Fitting an antibody to a head decoration protein

This site on a bacterial head decoration protein poses a mixed chemical problem. Valines and leucines on short strands lie among loops bearing amides and acids, so an antibody has to cover the greasy parts without leaving polar groups stripped of water and unpaired.

The target sequence: MTEKYPKEAHYIPHQLRAGDFPVVTESVIFGANQVLQAGAVVGVNAEGHYVLSVAAAEDTSKNPVAICYHDIVTDDSPAHGVVQLTGEVLGEQLQLGEGHTVSSVKAALRPLSIFVR

The starting antibody Fv: VH: QVQLQQSGPRLVRPSQTLSLTCAISGDSIKNQIQIWSWIRQSPSRGLEWLGRTIVYSYGRNDYAVSVKSRITVNPDTSRNQFTLQLNSVTPEDTALYYCARSPIRSSNLLALYFDYWGQGTLVTVSS VL: QSALTQPASVSGSPGQSITISCTGTSSDVGKLKYVNWYQQHPDKAPKVLLYEDSKRPSGVSSRFSGSKSGNTASLTISGLQAEDQADYHCSSATSKGLVVFGGGTKLTVL

A model of the two together, with the target as the first chain:
């Protein structure tokens, strides 16, 4: 009845197991004029809107914080959408803004429980 | 390497529909969000962006105001190509027509530029 | 009429620097957000020189540089060479993301 969980091995982001790290999603506002695919690495701008993270951005959006969960193309106004806050993503499936690499976002996202494979 | 190869008729009569095709090699119109445009050039108006198709789960086309009522840009993902249809042409539509790609990794819609261009197709509209 | 104004022509001698301007002239593009520059040789498609005001794609010489101040963007070509003789086009977008081009500038190298 009771299962024993090793403290340091609860959720390991390895392909060797059938279990995936749990995915948590959140409803957010995406900024205007965005072209985002599922897998886009996003940050949050000064208005609190999610936009493609670009390393040279002058606000907090330069910092990767989430993964866009679906395709979305916004017009000249912000729009509701969904981001992935945790879980396993394939690096080759990511949309990266300028100045980011798979390696850099992997390092930035790991503390947020987003694991780039 | 990405290549855009254009095809279509070079003479179209007034009031008819101008149709051009852009075939893509070295890239895929459906594998990620893709942004493909038609641009024309004439001595009197220079370069003129006509419209684009943004290929993704829902699809979106944006068109220049000057041609919006007459233009359609269609992706054909099964053939890895996209088309221009411009209805009700007049001699003012005589131009050198280009297809072109915009990379999505550079920034948002306001920052898009064209990194690969087709070879150009001179279309004459006359009786 | 073009929403972006460029001089019709500029000229320079080999080794000199020249600058081509691009100014927003309508309410739709009045405050330039991002400006791209293209070089076009006769009978060829345009080739991007600069994007997002000043960024150079791989393979574009550092002799080409860009700047923007207020409502005017500038392309500067330093160390002018005969091969730089071409047409130069700027482009930008309206607030709705519709692309507009300048009228083009013919550069003659004397």
């Amino acid at each position: 009845m009771t299962e024993k969980y090793p403290k340091e091995a609860h959720y390991i982001p390895h392909q060797l197991r059938a279990g995936d790290f749990p995915v948590v999603t959140e409803s957010v506002i995406f900024g205007a004029n965005q072209v985002l695919q599922a897998g886009a690495v996003v940050g949050v701008n000064a208005e609190g809107h999610y936009v493609l993270s670009v390393a040279a951005a002058e606000d907090t959006s330069k910092n990767p914080v989430a993964i866009c969960y679906h395709d979305i193309v916004t017009d000249d106004s912000p729009a509701h959408g969904v981001v992935q806050l945790t879980g396993e993503v394939l690096g080759e499936q990511l949309q990266l803004g300028e100045g980011h690499t798979v390696s850099s976002v992997k390092a930035a996202l790991r503390p947020l429980s987003i694991f780039v494979r | 390497q990405v290549q855009l190869q254009q095809s279509g008729p070079r003479l179209v009569r007034p009031s008819q529909t101008l149709s051009l095709t852009c075939a893509i090699s070295g890239d895929s119109i459906k594998n990620q969000i893709q942004i493909w445009s038609w641009i024309r050039q004439s001595p009197s108006r220079g370069l003129e962006w006509l419209g684009r198709t943004i290929v993704y789960s829902y699809g979106r086309n944006d068109y220049a105001v000057s041609v919006k009522s007459r233009i359609t840009v269609n992706p054909d993902t099964s053939r890895n190509q996209f088309t221009l249809q411009l209805n009700s042409v007049t001699p003012e539509d005589t131009a050198l027509y280009y297809c072109a790609r915009s990379p999505i990794r550079s920034s948002n819609l306001l920052a898009l530029y064209f990194d690969y261009w087709g070879q150009g197709t001179l279309v004459t509209v006359s009786s | 009429q073009s929403a972006l104004t460029q001089p019709a022509s500029v000229s320079g001698s080999p080794g000199q620097s020249i600058t081509i301007s691009c100014t927003g002239t309508s309410s739709d593009v009045g405050k330039l957000k991002y400006v791209n520059w293209y070089q076009q040789h006769p009978d060829k498609a345009p080739k991007v020189l600069l994007y997002e005001d000043s960024k150079r794609p791989s393979g574009v010489s550092s002799r080409f540089s860009g700047s923007k101040s207020g409502n005017t963007a500038s392309l500067t070509i330093s160390g002018l060479q005969a091969e730089d003789q071409a047409d130069y086009h700027c482009s930008s977008a309206t607030s709705k993301g519709l692309v507009v081009f300048g009228g083009g500038t013919k550069l003659t190298v004397l």

HC and LC mark the antibody's heavy and light chains, each numbered sequentially. All the structures and binding changes here come from computation, and none is measured. Each mutant is built on the best design so far, called the working design, and compared with it.

We begin in CDR-H3 with HC S106N and S107G, replacing two serines that have no steady contact with the target. The pair is predicted to enhance affinity, and both enter the working design. HC Gly107 forms a backbone-to-backbone hydrogen bond with target Val35, while HC Asn106 grazes target Leu52 and Val54. Nearby, HC Ile104 shifts from target Gln95 to Val35, and HC Arg105 settles against target Glu98. Glycine may let the loop approach the strand more closely, though the two substitutions cannot be credited separately.

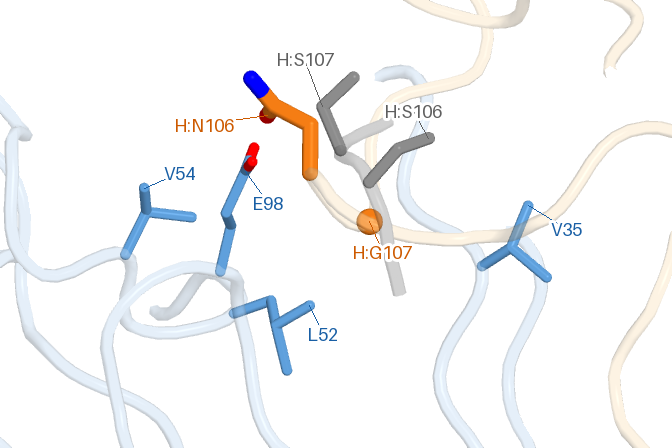
HC S107G and S106N near target Val35, Leu52, Val54 and Glu98, with old side chains gray, new ones orange and target residues blue. In every panel, a dashed line is a polar contact in that particular model; the text follows the consensus of the predictions, so the two can differ.

HC G107L and L110Q change that glycine, bonded to target Val35, and a leucine resting on target Asn33. This mutant shows much poorer predicted binding and is set aside. It cannot be placed reliably on the target, so its contacts are unknown. A bulky side chain at HC 107 could obstruct the backbone pairing, but losing HC Leu110 may also matter.

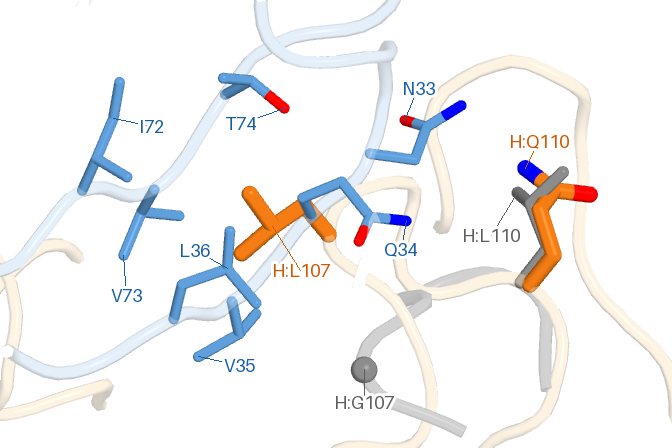
HC G107L and L110Q, overlaid on the earlier pose, near target Asn33, Gln34, Val35 and Val73.

HC S57H alters a CDR-H2 serine that brushes target Asp71, and HC N108I a CDR-H3 asparagine that brushes target Asn33 and Gln34. The computed advantage goes to the working design by a wide margin. No trustworthy pose emerges for the mutant. Perhaps one or both larger side chains lack room.

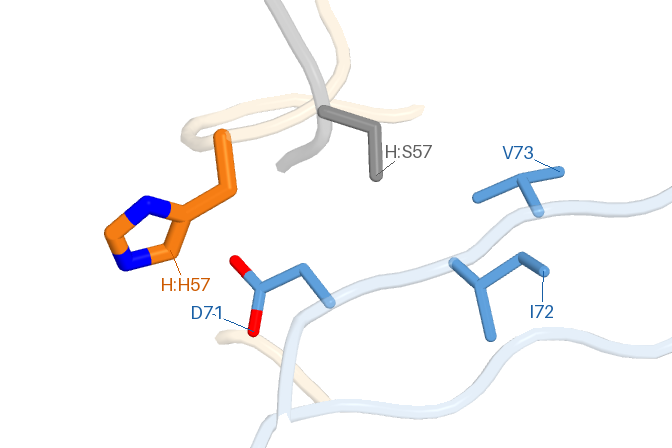
HC S57H, overlaid on the earlier pose, near target Asp71, Ile72 and Val73.

HC Q32K puts a positive charge in CDR-H1, where the glutamine has no consistent target partner. The predicted effect is inconsequential, and glutamine stays. The lysine lies against target Gln37. Meanwhile, target Glu98 gains a salt bridge to HC Arg105 but loses hydrogen bonds to that residue's backbone and to LC Tyr51, so gains and losses may cancel.

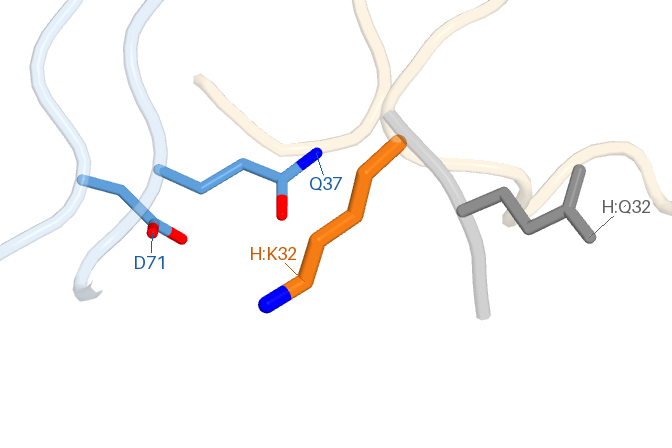
HC Q32K near target Gln37 and Asp71.

HC R60L and LC K96N remove two positive charges. HC Arg60, in CDR-H2, leans on target Val73, hydrogen-bonds to the Thr74 backbone and forms a salt bridge with Asp75. LC Lys96, in CDR-L3, pairs with target Asp76. Modelled binding is greatly weakened, so both originals remain. The mutant's pose is uncertain, but this acidic loop plausibly needs at least one positive partner.

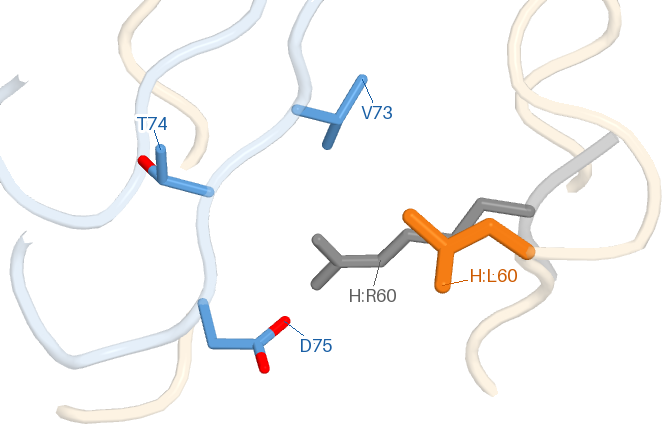
HC R60L, overlaid on the earlier pose, near target Val73, Thr74 and Asp75.

HC Y58K and R105T replace a CDR-H2 tyrosine with no steady target contact and the CDR-H3 arginine that holds target Glu98 through packing and a backbone hydrogen bond. Affinity is estimated to be higher than that of the working design, and both are carried forward. HC Lys58 has no steady partner either, and HC Thr105 loses the bond, only skimming target Leu52, Leu96, Gly97 and Glu98. The contacts do not explain the gain.

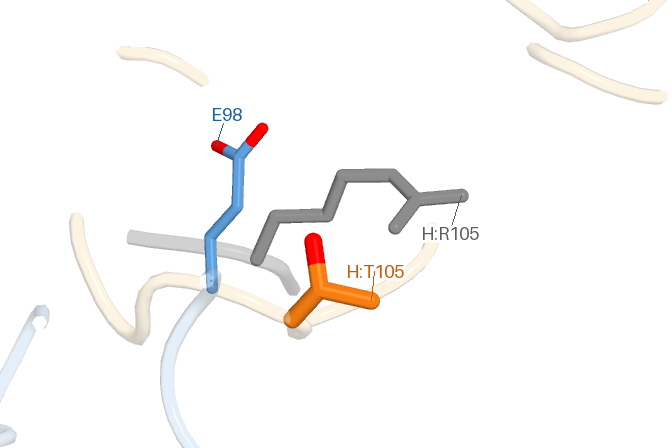
HC R105T near target Glu98.

HC T105R swaps that lightly touching threonine back to arginine while keeping HC Lys58. This is predicted to enhance affinity, and it becomes the working design. The backbone bond and packing with target Glu98 return, a likely reason for the gain. HC Ser57 also gains a hydrogen bond to target Asp71, and LC Tyr51 presses against target Glu98. The net change over these two steps is HC Y58K alone, so that substitution helps in its own right, possibly through longer-range attraction to the acidic site.

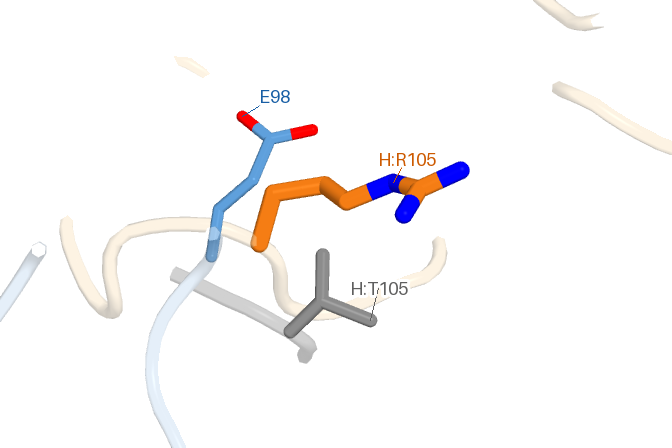
HC T105R near target Glu98.

HC R105N tries a short, neutral side chain in place of the arginine on target Glu98. The mutant shows essentially unchanged predicted binding, and arginine is kept. Asparagine gives up the packing but retains the backbone bond, while HC Ile104 moves from target Val35 to Gln95. This suggests that backbone pairing matters more here than charge, and that branched threonine suits it less well.

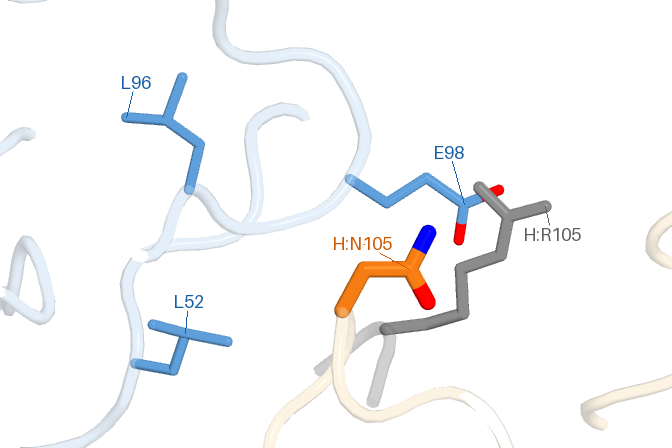
HC R105N near target Leu52, Leu96 and Glu98, with the old binder overlaid on the new pose.

HC Y56F removes the hydroxyl from a CDR-H2 tyrosine lying against target Asp71 and Val73, and HC G107E replaces the glycine paired with target Val35. The computed verdict is strongly detrimental, and neither is kept. HC Phe56 keeps those partners and also reaches target Val35, Leu36 and Gln37. However, HC Glu107 loses the backbone bond and merely grazes target Leu52, while HC Ile33 and Ile35 leave target Val35. Losing glycine is a plausible cause, although the repositioned ring may contribute.

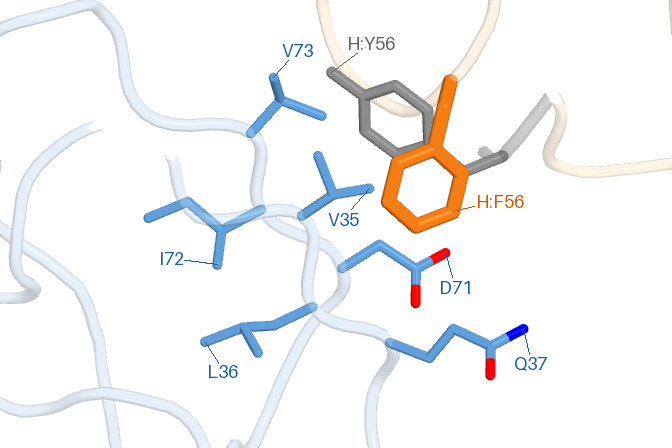
HC Y56F near target Val35, Leu36, Gln37, Asp71 and Val73.

HC I33Q and L109N turn two hydrophobic side chains into amides. HC Ile33, in CDR-H1, covers target Val35, Leu36 and Gln37. HC Leu109, in CDR-H3, sits against target Asn33 and Val35 and pairs with the Asn33 backbone. The prediction heavily favors the working design, which stands. The mutant has no dependable pose; amides are probably poor covers for this greasy strand.

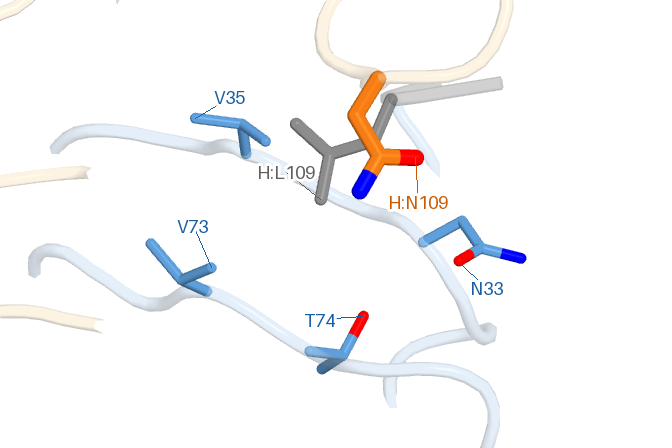
HC L109N near target Asn33, Val35, Val73 and Thr74.

HC Y56E and S57T change the tyrosine on target Asp71 and Val73 and the serine now hydrogen-bonded to Asp71. Predicted binding is sharply weakened, and the mutant is dropped. Neither new residue keeps a steady contact, and HC Arg105 lets go of target Glu98. Glutamate may be repelled by target Asp71, and threonine's extra methyl could disturb the hydrogen bonding.

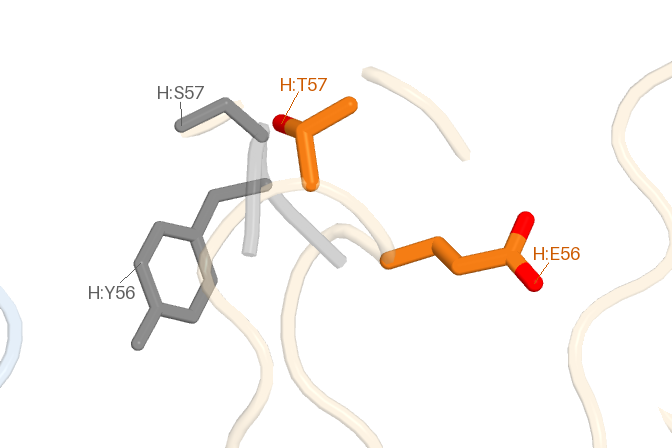
HC S57T and Y56E, with the old binder overlaid on the new pose and no target residue close enough to draw.

HC S57F puts a ring in place of that same serine, while LC S95K lengthens a CDR-L3 residue that brushes target Asn33 and Asp76. Affinity is estimated to be far lower, so both serines stay. HC Phe57 spreads over target Val35, Leu36, Asp71 and Val73, and LC Lys95 just reaches target Asn33. The HC Ser57 hydrogen bonds disappear, and HC Ile33 loses its hold on target Val35 through Gln37. The ring's new contacts seem to come at the expense of existing ones, though its effect is not isolated.

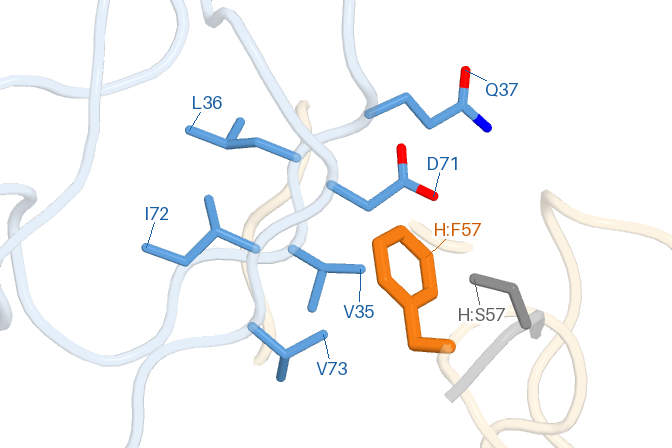
HC S57F near target Val35, Leu36, Asp71 and Val73, with the old binder overlaid on the new pose.

HC R105G and G107R exchange the residues whose backbones pair with target Glu98 and Val35. The exchange is predicted to reduce affinity greatly and is not adopted. HC Arg107 forms a salt bridge with target Glu98, but HC Gly105 only skims the surface. Both backbone bonds vanish, as does LC Tyr51's grip on target Glu98. The new charge pair apparently cannot make up for them.

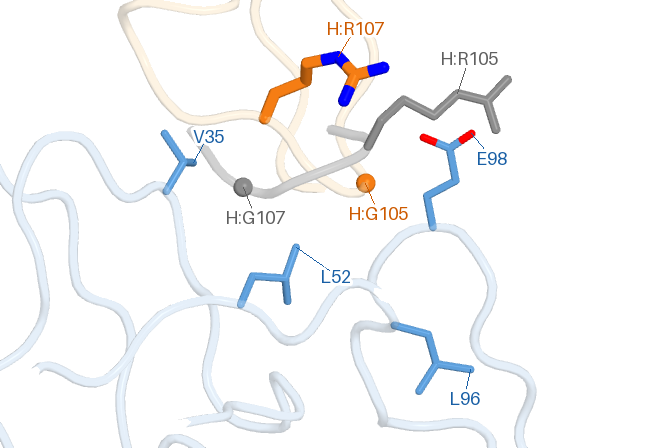
HC G107R and R105G near target Val35, Leu52, Leu96 and Glu98.

HC Q32K and R105K replace a glutamine now grazing target Gln37 and the arginine on target Glu98. The mutant shows about the same predicted binding, leaving the working design in place. Each lysine reproduces its predecessor's contacts, and HC Arg60 gains a salt bridge to target Asp75. Again, HC 105 appears tolerant so long as its backbone bond survives.

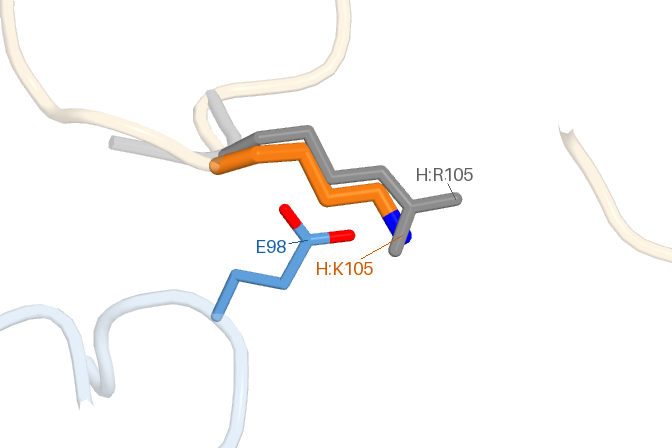
HC R105K near target Glu98.

The best design overall carries HC Y58K, S106N and S107G. It is predicted to bind far better than the start, and its interface is modelled with confidence.

Its sequence: VH: QVQLQQSGPRLVRPSQTLSLTCAISGDSIKNQIQIWSWIRQSPSRGLEWLGRTIVYSKGRNDYAVSVKSRITVNPDTSRNQFTLQLNSVTPEDTALYYCARSPIRNGNLLALYFDYWGQGTLVTVSS VL: QSALTQPASVSGSPGQSITISCTGTSSDVGKLKYVNWYQQHPDKAPKVLLYEDSKRPSGVSSRFSGSKSGNTASLTISGLQAEDQADYHCSSATSKGLVVFGGGTKLTVL

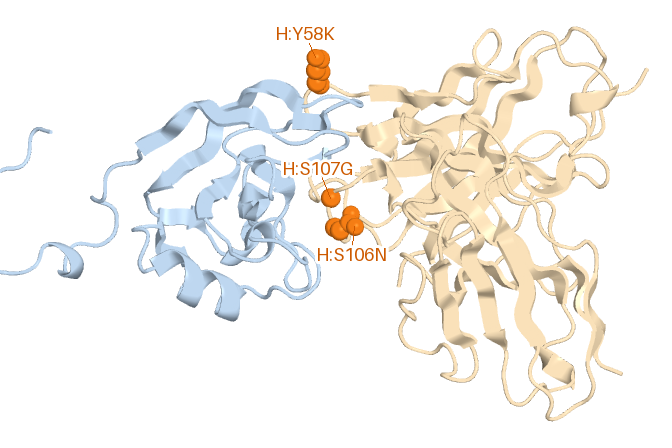
The whole final complex, with the target pale blue, the binder pale orange and side chains that differ from the start as orange spheres.

Against this target, the predictions favor a CDR-H3 that pairs backbone to backbone: HC 105 with target Glu98, HC 107 with target Val35, and HC 109 with target Asn33. Glycine is the favored residue at HC 107, while arginine, lysine and asparagine all serve at HC 105. They also favor hydrophobic HC Ile33 and Leu109 over target Val35, aromatic HC Tyr56 and small, polar HC Ser57 beside target Asp71, and positive HC Arg60 and LC Lys96 near target Asp75 and Asp76. Lysine is preferred to tyrosine at HC 58 despite making no steady contact.

The things to avoid appear to be bulk at HC 57 or 107, amides in place of the hydrophobic cover, an acid facing target Asp71, and loss of the positive charges by the acidic loop. These cautions all come from paired substitutions, so each position's share remains an inference.